# Substitutions in an antibody Fv against a DUF3037 domain protein from Spirosoma

A single isoleucine in a loop of the target sits at the centre of this site, and both antibody chains reach it. Around it lie a mostly polar strand surface, a few aromatic and aliphatic side chains, and an acidic helix residue at one edge. The target is the DUF3037 domain-containing protein from Spirosoma, and the binder is an antibody Fv.

Target sequence: MSSNYAGIQHILDDLDKNSFISQYDVLKYEHTTVKFQLRLQIKFIDQSVLFTNEYIGSTIRKYAFHWQQFDNQSIIRWDNAPHFPKLSSFPHHKHDYRQALEIVTDSVDISLVEVLTYIHNQLTNL

Starting design: VH: QVQLVESGGGVVQPGRSLRLSCAASGFTFSNYIMHWVRQTTGKGLEWVAIIGVNGYIKYYADSVKGRLTISRDNSKNTLYLQMNSLRVEDTALYYCARMVVYPEVGGVALDIWGQGTMVTVSS VL: DIQMTQSPSTLSASVGDRVTITCRASQSIKSKLAWYQQKPGKAPNLLIYKASNLQSGVPSRFSGSGSGTEFTLTISSLQPDDFATYYCQQQYNGYTFGQGTRVEIK

Folding the sequences together gives this model.
């Protein structure tokens, strides 16, 4: 495990430079020779919040990225818990709560940077 | 050419309702996060509410939460503030404002403001 | 909630004076602060974003500085057009304004 386990300072510098982030908190950080874990709470300029949980072990990456309104109404969740075996992207998937019913669709093995880019585009309608 | 014009202010009794409108022109309204800000002689500028570009995400100052509701209709280029259960302390000049994002340097600001619409709450 | 305190509340100055207005936050807001100018009967105008960046069209005699909890707006040589009320606004958690500083002619 090498560059994917870069120290937290690089991640925090990127968050500090992001014009769409008003505030963030590090809820958990652990980086050892065998694992990386990072939990963040990120508040955006529209006051929506992203909760992140990333774990990288020797053979597995687990993640959940949960974007919600300030009042806890869910917007979108990306995760790779193995609950949807019929999706072509299994175990990776996206929950979309913006419709009357939750919709679960295919998703890539998504990174924090890609999630932040998606949210940025939603905040600007790009 | 970029312009915001508020309307719907007036004199009302406590406990009544008003709906303010803000008509936008000269820019792509649906691309911008919008705010309401109010002003009194005693308190100066007071931030009231923010709404996301799609109208989905909304956030309010504690002083108005539960009584005032921000909304937008992007097809009409119009921002709204529904004001219910009005109190004397809601008496103010109400501005709508556009938020701009500065991606190169970072940061945000309210770069375009309307001229305001006056709300007076008195018995 | 983040409270913003401006000082002074009012200052009197002459054309050509150097004017400094201070804004203090109750907790660190990093550099997430804007400054606005408001003339009587007019809407506010943006002067400074992200503590120190001059908005397009704003004269270079205006400058902003500071980070964390202490911020200043400086007018290097006051002009007749600069007699106005000035507001800071934090943008770190919510969008709270300071109470304003009125700059008036001596």

Residues are numbered sequentially along each chain. Binder residues carry the prefix H: or L:, and target residues are called target residues. The structures are computed, not measured, and so is every verdict on binding, which rests on how a structure prediction model rated the interface.

The isoleucine is target I45. In the starting design H:I33, H:M99 and H:V108 pack against it, and the side chain of L:Y95 hydrogen-bonds to its backbone. H:I57 and H:Y56 cover the neighbouring strands, H:V53 meets target L123 and N125, and L:K30 forms a salt bridge with target D16. Each design below is compared with the running best, which at first is the starting design.

## 1. L:Y92T

This substitution in CDR-L3 replaces a large aromatic side chain with a small polar one. Predicted affinity is higher, and the design becomes the running best. L:Y92 packs on target Q23; L:T92 gives up that packing, but its backbone hydrogen-bonds to target S22 and Q47. A likely reason is size: a smaller side chain may let the loop settle closer to this polar strand surface. Elsewhere, H:I33 and H:I50 gain packing on target D46, while H:V101 loses its contact with target S19.

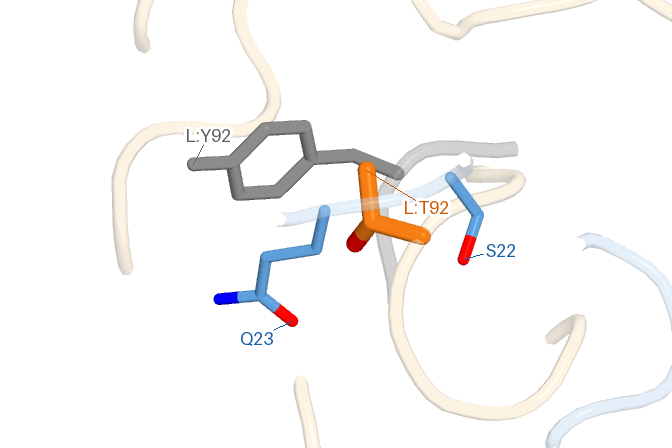
Close-up of L:Y92T, with the old side chain in gray, the new one in orange, and target residues S22 and Q23 in blue. Only one of the repeated predictions is pictured each time, with dashes for its possible hydrogen bonds; some don't hold up in repeat predictions, and the text doesn't count them.

## 2. L:K32R

In CDR-L1, one positively charged side chain replaces another. Predicted affinity is lower, so L:K32 stays. The contacts do not explain the drop. Both side chains hydrogen-bond to the backbone of target I21 and pack on target S22, and arginine even adds a bond to the backbone of S22. Perhaps the bulkier arginine head group fits less comfortably here, though that is only an inference.

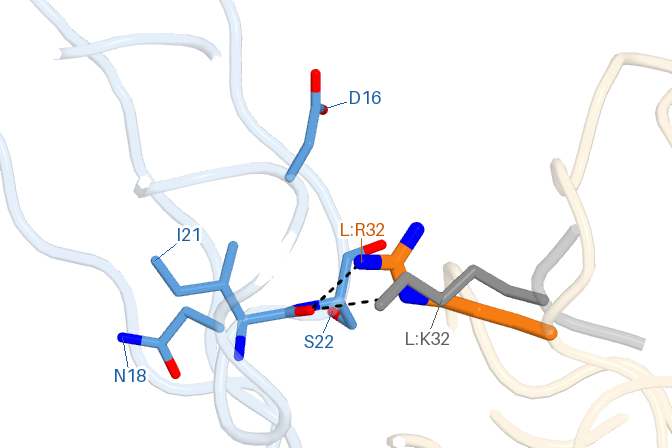
Close-up of L:K32R with target residues D16, N18, I21 and S22.

## 3. H:Y56L and L:Y95A

Two tyrosines are replaced at once, one in CDR-H2 by leucine and one in CDR-L3 by alanine. Predicted affinity is much lower, and the running best is unchanged. Before the change, H:Y56 packs on target I75 and R98 while its backbone bonds to target Q69, and L:Y95 packs on target Q47 and uses its side chain to bond to the backbone of target I45. With both replaced, the model no longer places the interface reliably, so new contacts cannot be read. Losing two aromatic, polar-tipped side chains probably hurts, but the share owed to each is unknown.

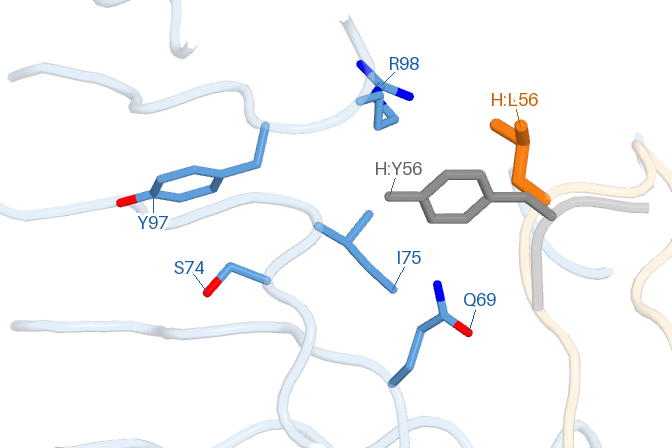
Close-up of H:Y56L with target residues Q69, S74, I75, Y97 and R98.

## 4. L:K32Q and L:G94Y

The CDR-L1 lysine loses its charge, and a CDR-L3 glycine becomes a tyrosine. Predicted affinity is again much lower, and neither substitution is kept. In the running best, L:K32 holds the backbone of target I21 and packs on target S22, while the backbone of L:G94 bonds to target Q47. The new arrangement has no dependable model. Either the lost charge or the added bulk beside target Q47 could be responsible, and the pair does not separate them.

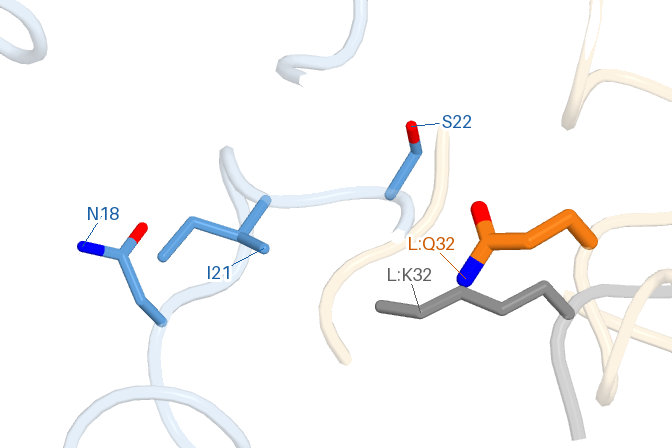
Close-up of L:K32Q with target residues N18, I21 and S22.

## 5. H:Y32S

A CDR-H1 tyrosine is cut down to serine. Predicted affinity is essentially unchanged, so the running best stands. Neither H:Y32 nor H:S32 makes a lasting contact with the target, which fits the flat result. H:I33 next door loses its packing on target D46, with no visible cost in the prediction.

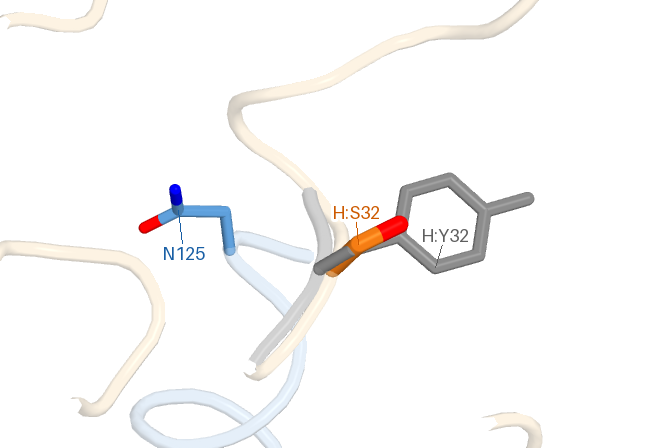
Close-up of H:Y32S with target residue N125.

## 6. H:N31S and H:Y102F

One polar CDR-H1 residue becomes a smaller one, and a CDR-H3 tyrosine loses its hydroxyl group. Predicted affinity stays level, and nothing is carried forward. H:N31 only grazes target T124, N125 and L126, and H:S31 grazes T124 alone. At position 102, tyrosine and phenylalanine both lie at the margin of target S19. Side chains this peripheral probably have little to lose.

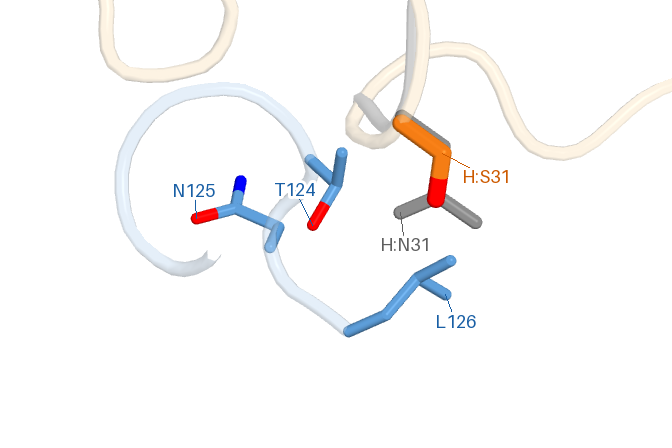
Close-up of H:N31S with target residues T124, N125 and L126.

## 7. H:I57L and L:T92L

Leucine goes in at two places: for isoleucine in CDR-H2, and for the threonine gained in the first design. Predicted affinity is much lower, and both originals remain. H:I57 packs on target D46, S48, W67, Q69 and I75, and the backbone of L:T92 bonds to target S22 and Q47. The model offers no trustworthy placement for the double substitution. H:I57 is tightly surrounded, so a change of side-chain shape may matter there, while a greasy residue at L:92 may suit its polar neighbours poorly. The two effects cannot be told apart.

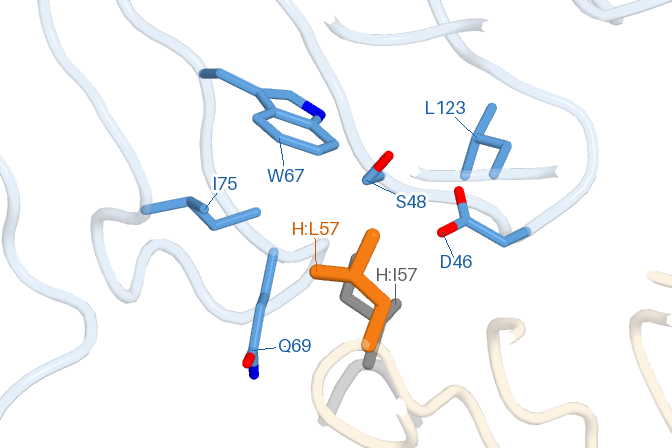
Close-up of H:I57L with target residues D46, S48, W67, Q69, I75 and L123.

## 8. H:Y59H and H:P103E

A CDR-H2 tyrosine becomes histidine, and a CDR-H3 proline becomes glutamate. Predicted affinity is higher, and both substitutions enter the running best. H:H59 keeps the packing of H:Y59 on target Q47 and F70. The visible change is at position 103, where proline merely grazes target S19, while glutamate bonds to S19 through its backbone and packs on target F20. Removing proline's constraint on the backbone may help, but histidine's contribution is not isolated. H:I33 loses its packing on target D46 here too, so that contact does not track the predictions.

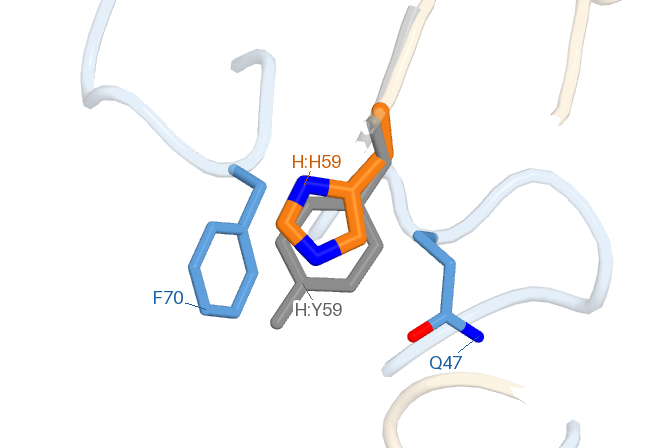
Close-up of H:Y59H with target residues Q47 and F70.

## 9. H:G106L and L:Y95N

A CDR-H3 glycine gains a bulky side chain, and L:Y95 is tried as asparagine. Predicted affinity is much lower, and the running best holds. H:L106 does gain packing on target K17 and S19, but L:N95 only brushes target Q47 and no longer bonds to the backbone of target I45. The backbone bonds from H:Y102 to target S19 and from L:T92 to target Q47 also disappear. The added bulk may disturb the surrounding loops, although the loss of tyrosine is an equally open explanation.

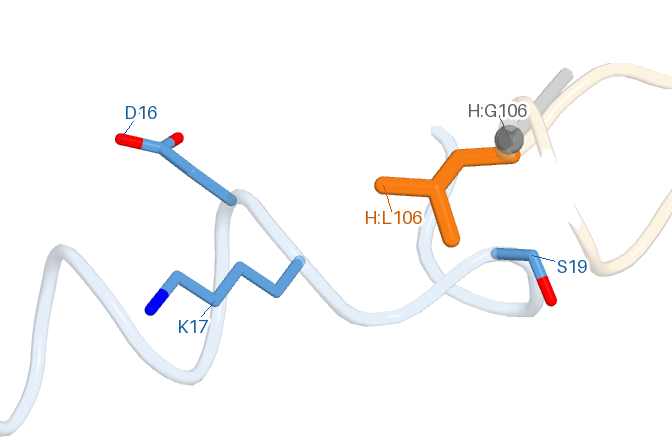
Close-up of H:G106L with target residues D16, K17 and S19.

## 10. H:Y102F

Here the CDR-H3 tyrosine-to-phenylalanine change is tested alone. Predicted affinity is about the same, and H:Y102 remains. In the model, the backbone bond from position 102 to target S19 gives way to a light touch, while H:I33 regains packing on target D46. The hydroxyl group seems dispensable, since removing it costs nothing noticeable.

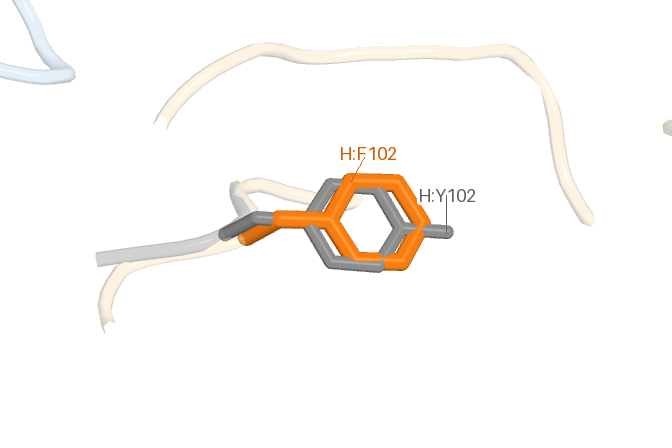
Close-up of H:Y102F, where no target residue is close enough to be drawn.

## 11. H:V101L

A CDR-H3 valine grows slightly, into leucine. No clear change in predicted affinity follows, so valine stays. H:V101 packs on target S19 and F20; H:L101 keeps S19 and exchanges F20 for I45. Nearby, the backbone bonds of H:Y102 and H:E103 to target S19 are lost, as is the packing of H:E103 on F20, but H:E103 forms new hydrogen bonds with target S19 and H120. These gains and losses may roughly cancel.

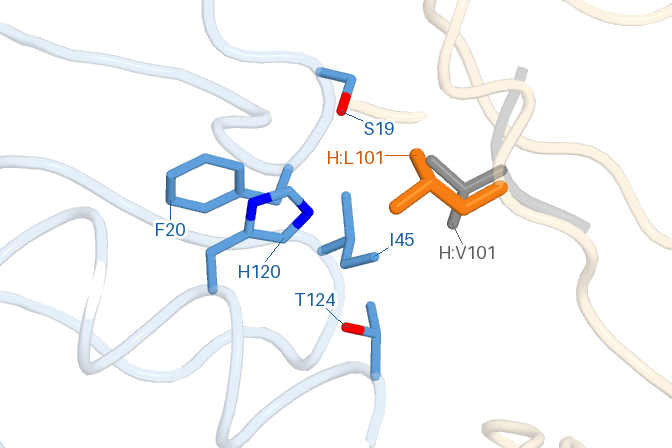
Close-up of H:V101L with target residues S19, F20, I45, H120 and T124.

## 12. H:N31R and L:G94S

CDR-H1 receives a long, positively charged side chain, and a CDR-L3 glycine becomes serine. Predicted affinity is higher, and both substitutions join the running best. Their own contacts hardly change: H:R31 lies at the fringe of target T124 and L126, and L:S94 keeps the backbone bond to target Q47. Nearby, H:N54 gains a hydrogen bond to target N125, and H:I33 packs on target D46. Serine may steady the loop better than flexible glycine, but the contacts do not show which substitution matters.

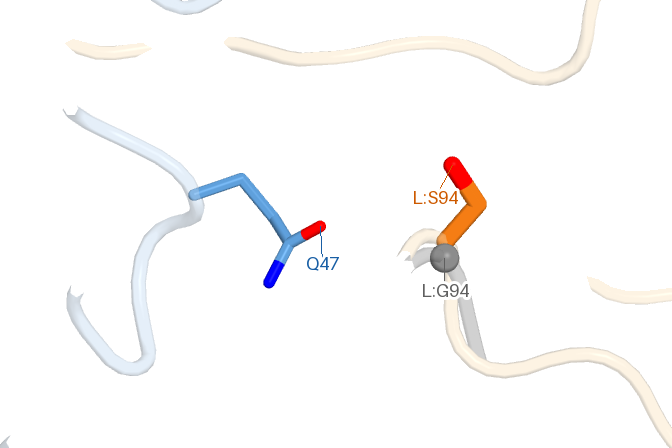
Close-up of L:G94S with target residue Q47.

## 13. H:R31G and H:G107M

The new arginine is reduced to glycine, while a CDR-H3 glycine becomes methionine. Predicted affinity is much lower, and the running best is kept. H:G31 loses even the light touch on target T124 and L126, and the bond from H:N54 to target N125 goes too. H:M107, like the glycine before it, only skims target S19. Such small changes do not account for so large a drop; added bulk in CDR-H3 may strain the loop, but the pair leaves this unsettled.

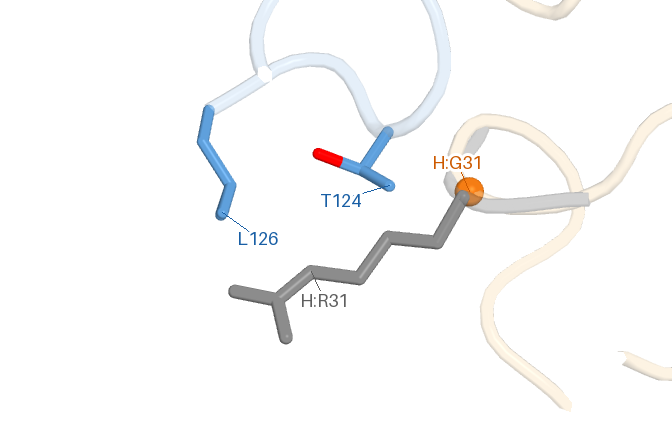
Close-up of H:R31G with target residues T124 and L126.

## 14. H:V53Y and H:V101W

Two valines, in CDR-H2 and CDR-H3, give way to large aromatic residues. Predicted affinity is much lower, and neither is retained. H:V53 packs on target L123 and N125, and H:V101 on target S19 and F20. The model has no reliable pose for the replacements. Overcrowding is a plausible cause, at one position or both.

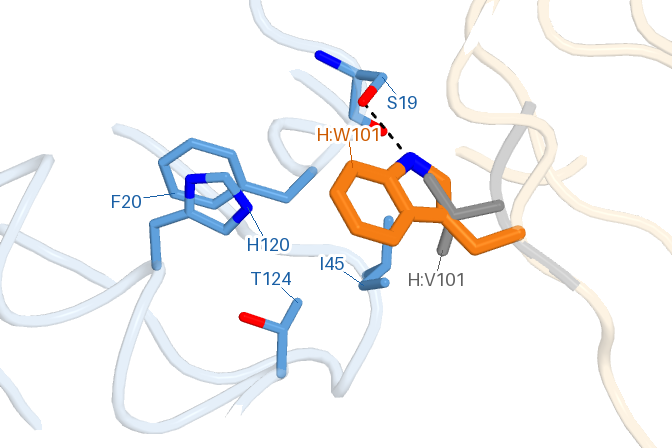
Close-up of H:V101W with target residues S19, F20, I45, H120 and T124.

## The overall best

The best design is the one from section 12. It carries H:N31R, H:Y59H, H:P103E, L:Y92T and L:G94S, and its predicted affinity is much higher than that of the starting design.

Final design: VH: QVQLVESGGGVVQPGRSLRLSCAASGFTFSRYIMHWVRQTTGKGLEWVAIIGVNGYIKHYADSVKGRLTISRDNSKNTLYLQMNSLRVEDTALYYCARMVVYEEVGGVALDIWGQGTMVTVSS VL: DIQMTQSPSTLSASVGDRVTITCRASQSIKSKLAWYQQKPGKAPNLLIYKASNLQSGVPSRFSGSGSGTEFTLTISSLQPDDFATYYCQQQTNSYTFGQGTRVEIK

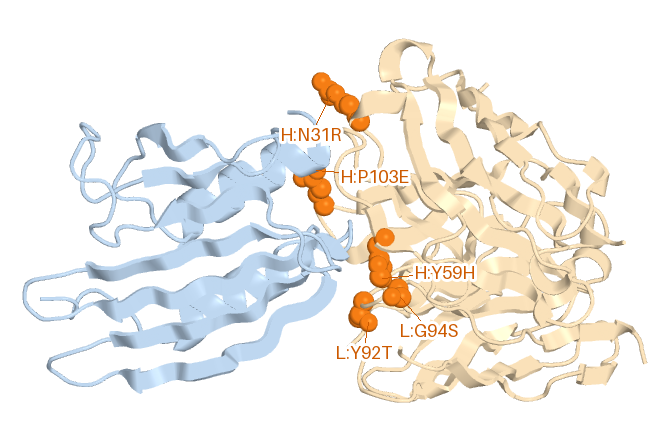
The whole final complex, with the target in pale blue, the binder in pale orange, and the side chains that differ from the start as orange spheres.

## What this target wants from a binder

The predictions favor compact aliphatic side chains around target I45, supplied by H:I33, H:M99 and H:V108, none of which was varied. H:I57 extends this greasy patch toward target W67 and I75, and H:V53 covers target L123. Leucine at H:57 and tyrosine at H:53 appear only in pairs that fare much worse, so caution there is sensible but unproven. H:101 tolerates valine or leucine; tryptophan is suspect.

Tyrosine is the favored choice at L:95, where both replacements, each tested in a pair, accompany large losses. H:Y56 also looks worth keeping, on thinner evidence.

Along the polar strand, the predictions favor a small polar residue at L:92, and serine is accepted at L:94. Lysine is preferred at L:32, since arginine alone lowers predicted affinity. L:K30 and L:N93, which reach target D16 and K43, were never varied, so their importance is only suggested by their contacts.

Glutamate at H:103 and histidine at H:59 come as a favorable pair, as do arginine at H:31 and serine at L:94. H:32 and H:102 offer little leverage: serine at the first and phenylalanine at the second change almost nothing. Bulk in place of the glycines at H:106, H:107 or L:94 is best approached warily, because each attempt belongs to a pair with much lower predicted affinity.